Changing a minibinder against a bacterial EVE domain-containing protein

The surface this binder covers on its target, a bacterial EVE domain-containing protein, is mostly loops, mixing acidic side chains with arginines, small polar residues and a few aromatics. The structures here are computed, as is every call on whether a change helps, hurts or leaves binding alone; nothing was measured.

Target sequence: MSHWLFKSEPSTWGWKDQMAKGDAGEEWDGVRNYQARNFMRQMQVGDRGFFYHSQKEKAIVGIVEVIAPAHPDSTTDDDRWECVNIKAVCPVKTPVTLAMIKADPRLAEMVLVRSSRLSVQPVEPAEWAVICDMAGVPDL

Starting binder, 63 residues: QELSDILAEFGLTVEEFDALYGPEDDPDFDEAFSKRASPEQKEAGARLMREFIRRKLAERAAQ

Here is the predicted structure of the unmutated complex.
Amino acid sequence: MSHWLFKSEPSTWGWKDQMAKGDAGEEWDGVRNYQARNFMRQMQVGDRGFFYHSQKEKAIVGIVEVIAPAHPDSTTDDDRWECVNIKAVCPVKTPVTLAMIKADPRLAEMVLVRSSRLSVQPVEPAEWAVICDMAGVPDL
Amino acid sequence: QELSDILAEFGLTVEEFDALYGPEDDPDFDEAFSKRASPEQKEAGARLMREFIRRKLAERAAQ
């Protein structure tokens, strides 16, 4: 099982919107960055991810699960672009802010810290475990 | 609207667009293309994307 992080601006599409989709989930469409698209191509059904509120909030607020592998993005006829489907699994008990992540030396190499432009990115197993502990959720 | 249409306004490929980002650049324009965004949010995203491109090209031309 691999672990991921998905960024979304909450006034556009927030955790509450993702939860409202239930088990049907939603396409993570609109991605127009080659690196992010390539990460989606590596995803497998059952992979888990963090749901991250970008911009003003800058915090991990929930856990999601990949429920469909990479496929053509329905928002374009350009076959370069692909998306996955994700569903909400559970909210975190304690939001994990970017400031908290930057303050922890165990997370210093996290893609979220090193790259500002990736809306879809990998999380290493050790990073996942640390953040789950901070967030008060099981490392499943 | 399509990413290729916006980039064509500036004569850019996707690779050239990605190369405009420096280490301090943060903006994510995915909402301009996502069905999860309202029509108004898509239009705002596209406007911000065009503004970003113009600024970065002007910076490059001044070097």

The binder's second helix lies against target Y34. The long loop that follows runs past target S116 to S119, crosses G30 to R32, and reaches the acidic E26, E27 and D29. All the changes below are in the binder.

1. Carrying D28N, the binder is predicted to bind about like the starting design. Binder D28, in the long loop, only grazes target S119, while the asparagine hydrogen bonds to the backbone of target K7. That and new contacts elsewhere bring no clear benefit, so the start remains the best design so far.

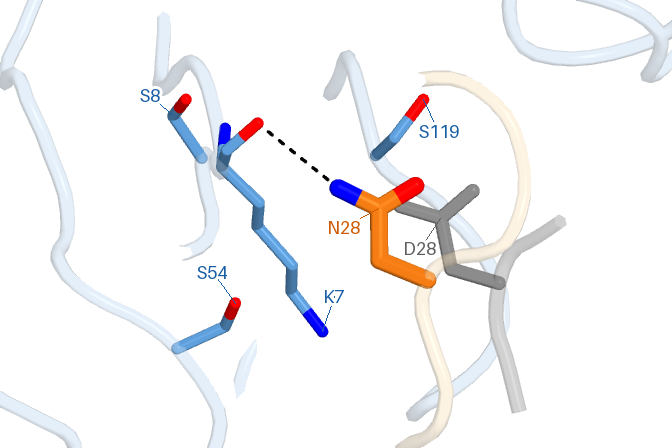
D28N near target K7, S8 and S119, with the old side chain gray, the new one orange and target residues blue. Only one of the repeated predictions is pictured each time, with dashes for its possible hydrogen bonds; the description keeps to bonds found in a majority of the models.

2. With E15M, K35Y and Q41H introduced, predicted affinity falls sharply. No reliable complex emerges. Originally, binder E15 lies against target Y34, binder K35 forms salt bridges with target E27 and D29, and binder Q41 hydrogen bonds to the target S11 backbone. Removing a positive charge from an acidic patch is a plausible cause, but the three changes can't be separated.

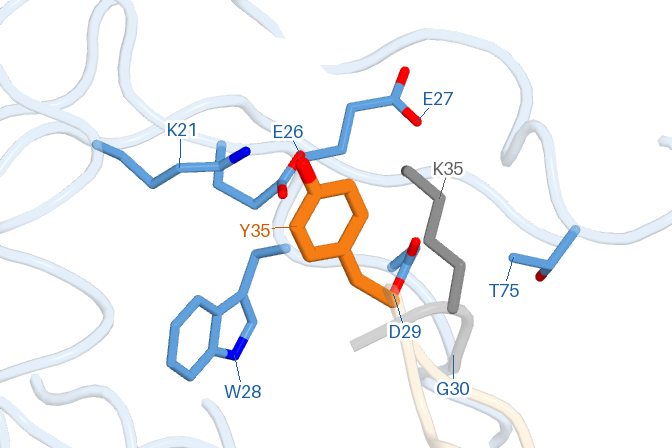
K35Y laid onto the earlier pose, near target E26, E27, D29 and T75.

3. Status of L3Y with D25E: predicted affinity greatly diminished. Binder L3, in the first helix, nestles against target R32 and W81, and binder D25 makes a backbone hydrogen bond to target S116. Both replacements are larger and might not fit, though the variant's placement is too uncertain to tell.

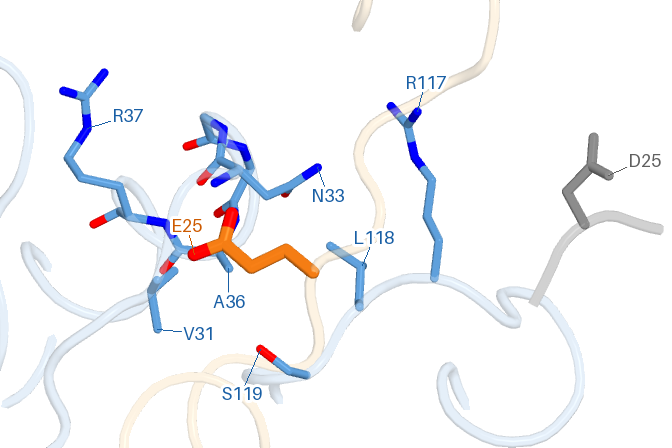
D25E laid onto the earlier pose, near target N33, Y34 and R117.

4. The short version for E2Y with D30Y: likely much worse binding. Binder E2 hydrogen bonds to target T76, while binder D30 sits against target G30 and V31 and hydrogen bonds to S119 and the R32 backbone. A bulky ring would struggle to copy the aspartate's short polar links, but there is no trustworthy pose to confirm this.

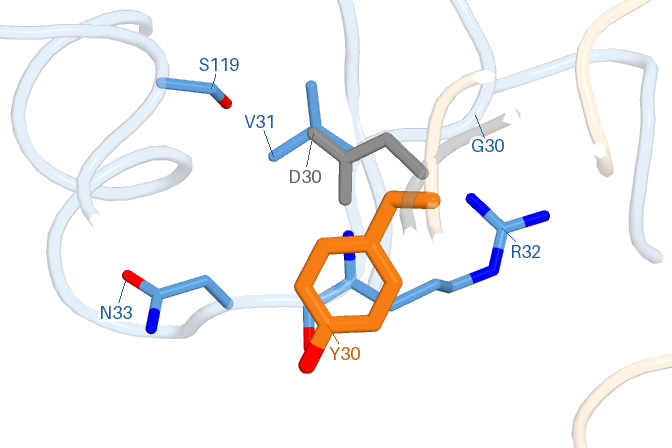
D30Y among target G30, V31, R32 and S119.

5. Incorporating E2L, D18S and D25V is expected to reduce affinity severely. The old binder residues hydrogen bond to target T76, R117 and S116 respectively, the latter two through backbone. Three negative charges disappear together, and without a dependable model of the complex I can't say which change matters.

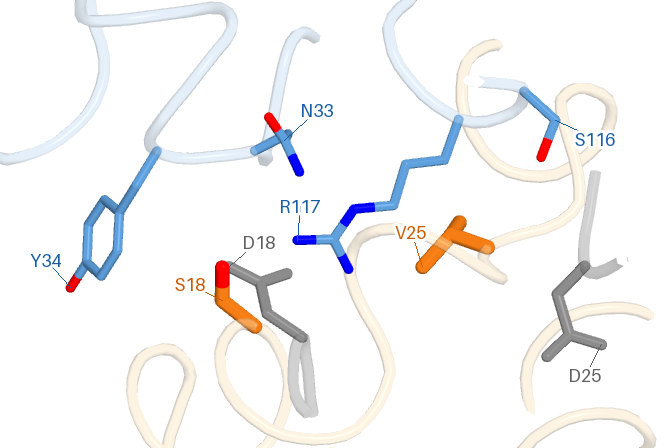
D18S and D25V laid onto the earlier pose, near target Y34, S116 and R117.

6. In models of the complex, the D18E, A32I, R36K variant binds more favorably than the best design so far. Binder position 18, in the second helix, trades a backbone hydrogen bond to target R117 for contact with target Y34 and a hydrogen bond to its backbone, plausibly thanks to glutamate's longer reach. Binder K36 keeps the arginine's salt bridge to target D29 and its contact with W13, while position 32 has no steady contact before or after. Nearby, binder E15 gains a hydrogen bond to target Y34, and binder K35 a salt bridge to target E26. The credit is shared, and all three changes carry forward.

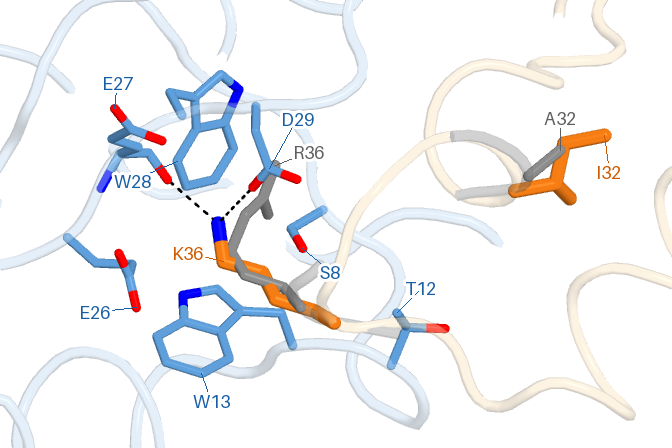
R36K and A32I, with target W13, E26, E27 and D29.

7. Carrying S34H and A37N, the binder is predicted to bind far worse than design 6. Binder S34 hydrogen bonds to target D29, and binder A37 just brushes target T12. Larger residues may crowd this stretch of loop, although the variant never settles into a clear pose.

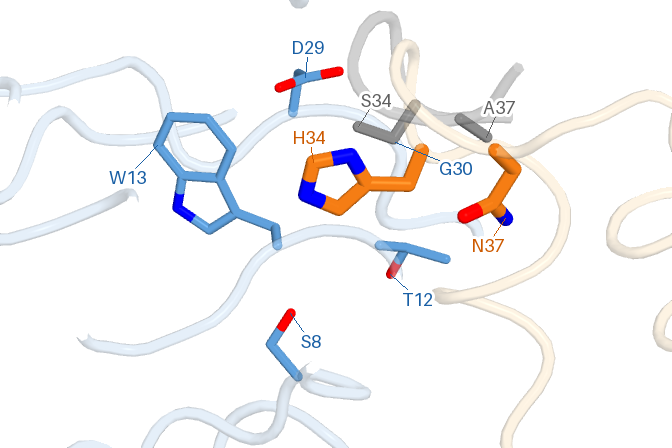
S34H and A37N near target T12, W13 and D29.

8. With D30T and K36E introduced, modelled affinity drops steeply. Binder T30 loses the aspartate's hydrogen bonds to target R32 and S119. Binder E36 still touches target W13, but gives up the salt bridge to target D29 and brings a negative charge close to target E26. Either the lost bonds or the repulsion could explain the drop.

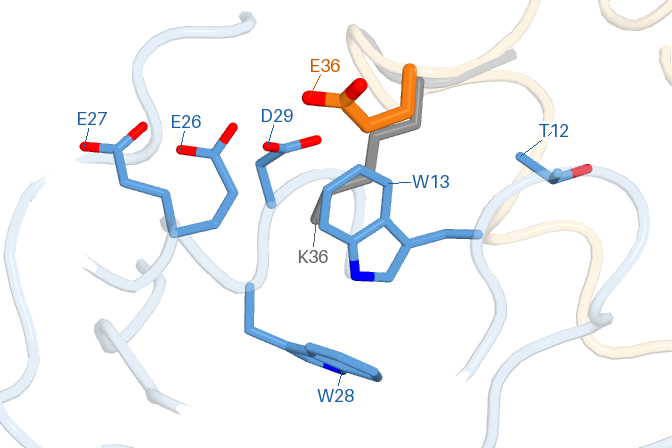
K36E beside target W13, E26, E27 and D29.

9. Status of F33L: predicted affinity diminished. Binder F33, midway along the loop, lies across target G30 and R32 and makes a backbone hydrogen bond to target T75. Leucine keeps only the R32 contact, and a new salt bridge from binder E2 to target R32 doesn't compensate. This is a lone change, so it suggests the broad, flat ring suits the spot.

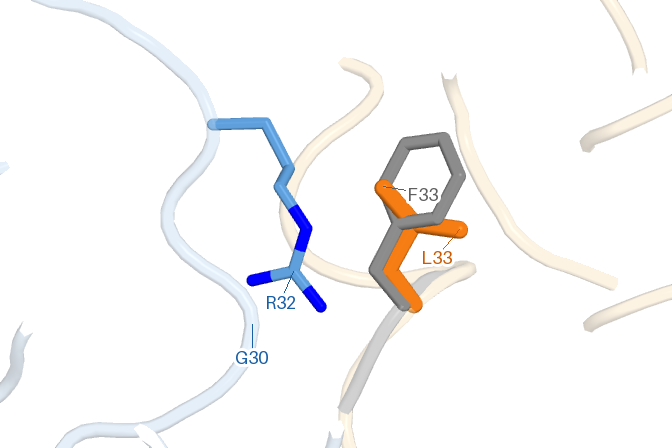
F33L against target G30 and R32.

10. The short version for P27E: likely better binding. The binder's proline has no steady target contact, and the glutamate only skims target R117. Binder E2 gains contact and a salt bridge with target R32, but that bridge also appears in design 9, so the contacts don't explain much. A more flexible loop or attraction to the arginine might help. P27E is kept.

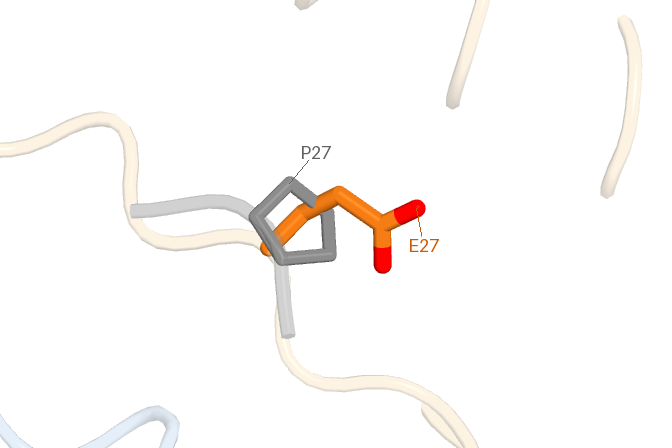
P27E, with no target residue close enough to draw.

11. Incorporating D26E and D28N is predicted to boost affinity over design 10. Binder position 26 rests against target S116 as either residue. Binder position 28 goes from glancing contact with target R117 and S119 to a hydrogen bond with the R117 backbone, something asparagine's amide is well suited to. Binder E31 also gains a hydrogen bond to target T12. D28N alone made little difference in design 1, so the benefit may depend on D26E or on the changes adopted since. This becomes the best design so far.

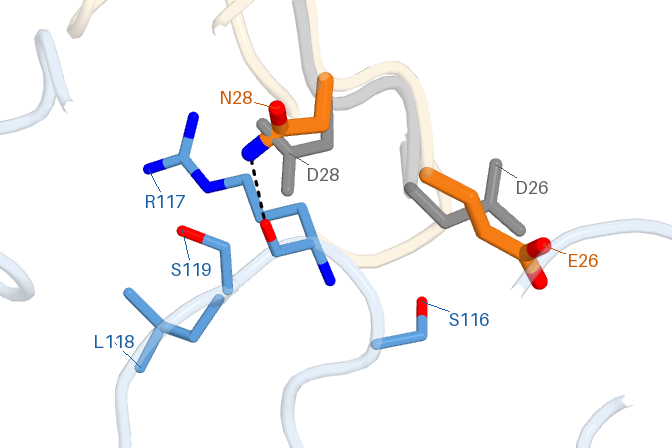
D26E and D28N alongside target S116, R117 and S119.

12. In the computed complex, the E26I, F33M variant binds far less favorably than design 11. Binder I26 still meets target S116, and binder M33 still covers target G30 and R32. However, position 33 loses its backbone hydrogen bond to target T75, and binder E31 loses its bond to target T12. These modest losses only partly explain so large a fall.

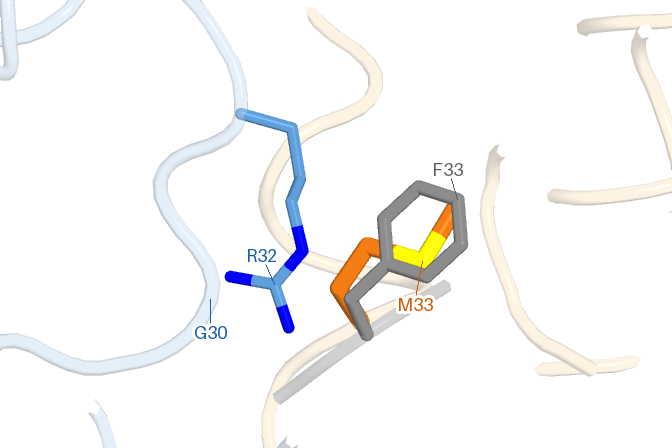
F33M against target G30 and R32.

13. Carrying N28W and D30M, the binder is expected to bind much worse. Binder N28 and D30 supply hydrogen bonds to the backbones of target R117 and R32 and to S119. Large, greasy side chains seem poor substitutes, though no convincing arrangement comes out to inspect.

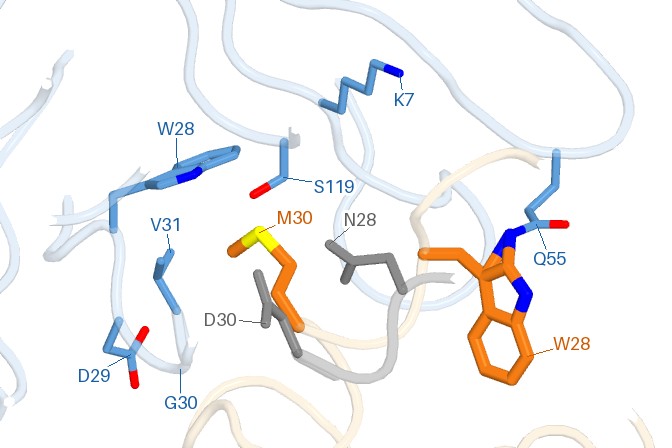
D30M and N28W near target K7, G30, V31 and S119.

14. With G22S introduced, predicted affinity holds about steady. Neither residue at this binder loop position makes lasting contact with the target, which fits the result. The glycine stays.

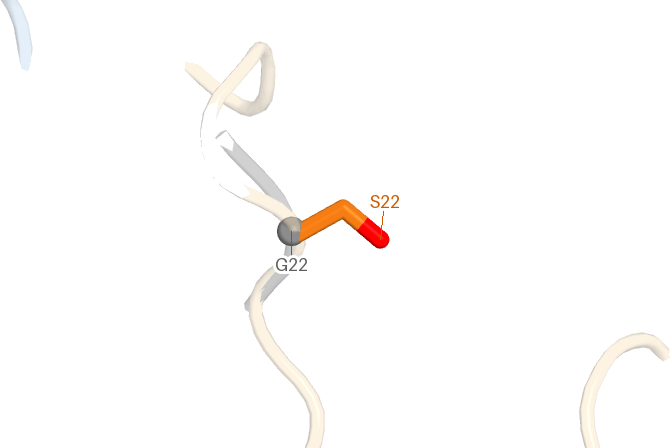
G22S, with no target residue close enough to draw.

15. Status of M49L: predicted affinity roughly retained. This position in the binder's third helix has no steady target contact either way. Binder S34 picks up contact with target D29 to no evident effect, and the change isn't kept.

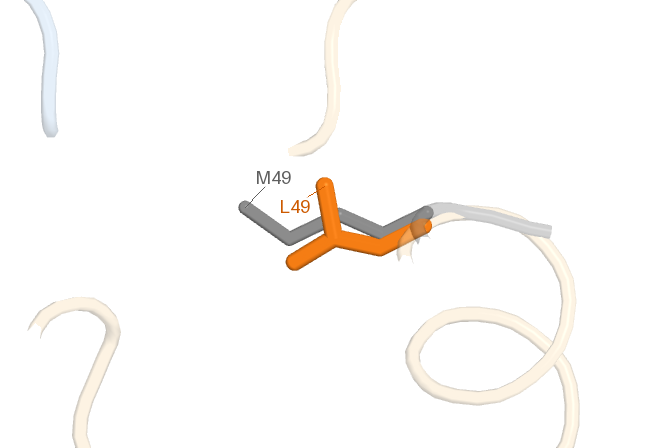
M49L, with no target residue within drawing range.

16. The short version for L3W, E31L and A37E: likely far worse binding. Binder W3 touches target R32 as the leucine did, and binder E37 gains a hydrogen bond to target T12. Binder L31 leaves target E9 and T12 for W28, ending a like-charge pairing with E9 but losing its own T12 hydrogen bond. Binder D30 and F33 also slip off target G30, and binder E18 loses its snug fit against target Y34. The disturbance seems to spread beyond the changed positions.

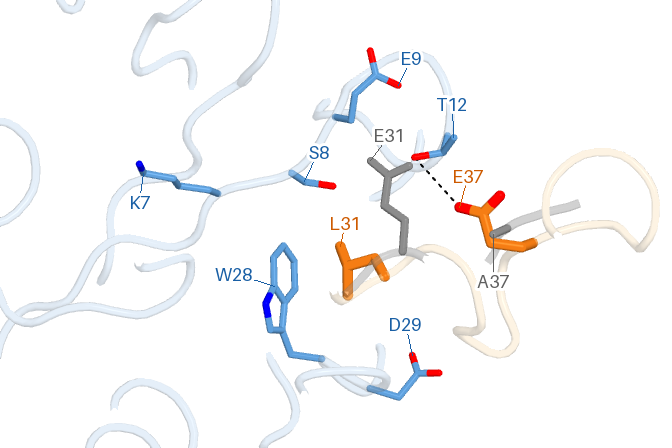
E31L and A37E near target E9, T12 and W28.

17. Incorporating E26P, D30Y and E31T is expected to reduce affinity. Binder P26 loses contact with target S116. Binder Y30 touches target S119 but makes neither of the aspartate's hydrogen bonds, and binder T31 touches target T12 without bonding to it. Any of these losses could contribute.

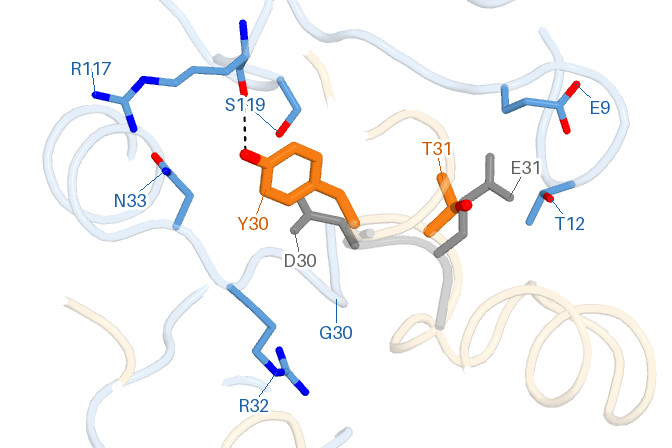
D30Y and E31T near target T12, G30, R32 and S119.

18. In the modelled complex, the E15N variant binds less favorably than the best design so far. Binder E15 both leans on target Y34 and hydrogen bonds to it. Asparagine keeps the contact but loses the bond, probably because it is shorter and uncharged. Binder E31 also loses its hydrogen bond to target T12.

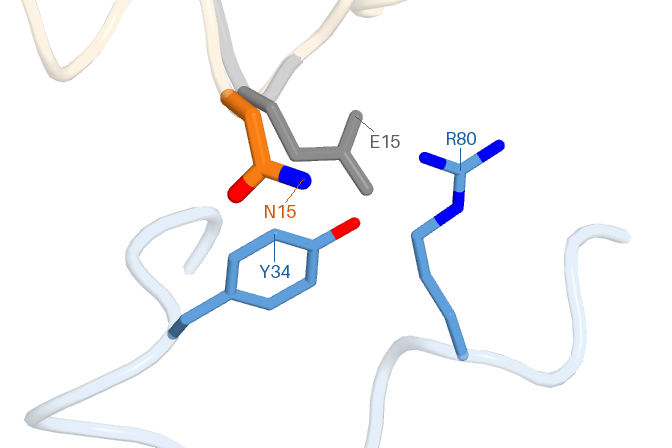
E15N beside target Y34 and R80.

19. Carrying L3V, Y21H and F33G, the binder is predicted to bind worse. Binder V3 and H21 keep their contacts with target R32 and R117 respectively. Binder G33 retains the backbone hydrogen bond to target T75 but has no side chain to cover target G30 and R32. Binder E2, N28 and D30 also lose hydrogen bonds. The missing ring is a reasonable suspect, though it isn't tested alone here.

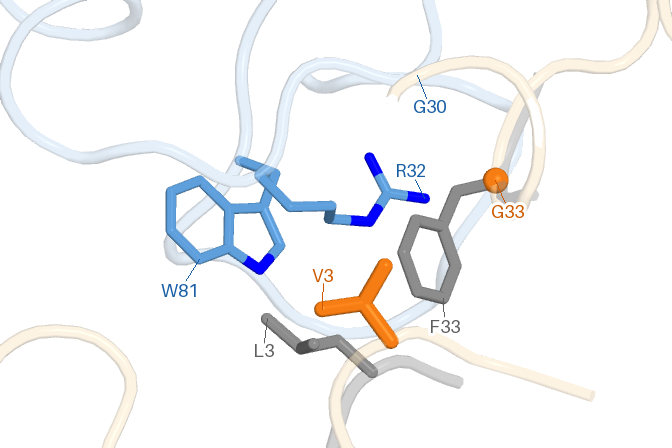
F33G and L3V near target G30, R32 and W81.

The best design overall is design 11, carrying D18E, D26E, P27E, D28N, A32I and R36K. It is predicted to bind far better than the start, with a confidently modelled interface.

Final sequence: QELSDILAEFGLTVEEFEALYGPEDEENFDEIFSKKASPEQKEAGARLMREFIRRKLAERAAQ

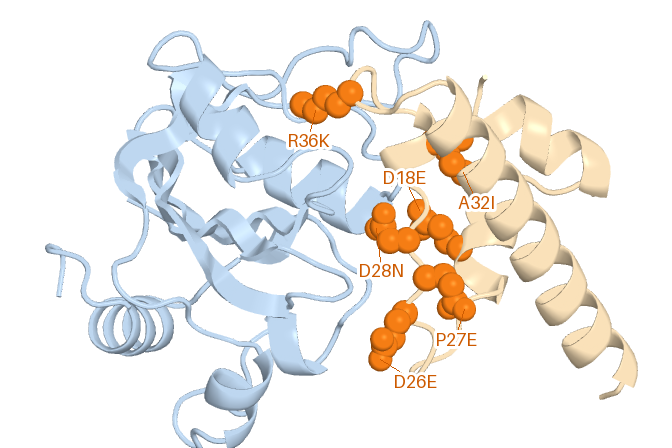
The final complex, with the target pale blue, the binder pale orange and the changed side chains as orange spheres.

So what does this target want? In the binder's long loop, the predictions favor phenylalanine at 33 over target G30 and R32, and aspartate at 30 bonding to target R32 and S119. They favor lysines at 35 and 36 facing target E26, E27 and D29, with a small serine at 34 and glutamate at 31 reaching target T12. On the side facing target S116 and R117, they favor binder E26, E27 and N28. In the second helix, they favor glutamates at 15 and 18 around target Y34, alongside binder V14. Binder E2, L3, Y21 and Q41 complete the interface, while positions 22 and 49 each tolerate the one change tried.

The predictions argue against dropping the ring at 33 or putting asparagine at 15, and both points are backed by a single change. Less certainly, since those changes come in groups, they disfavor a negative charge at 36, losing the positive charge at 35, and bulky or hydrophobic replacements for the loop's hydrogen-bonding residues.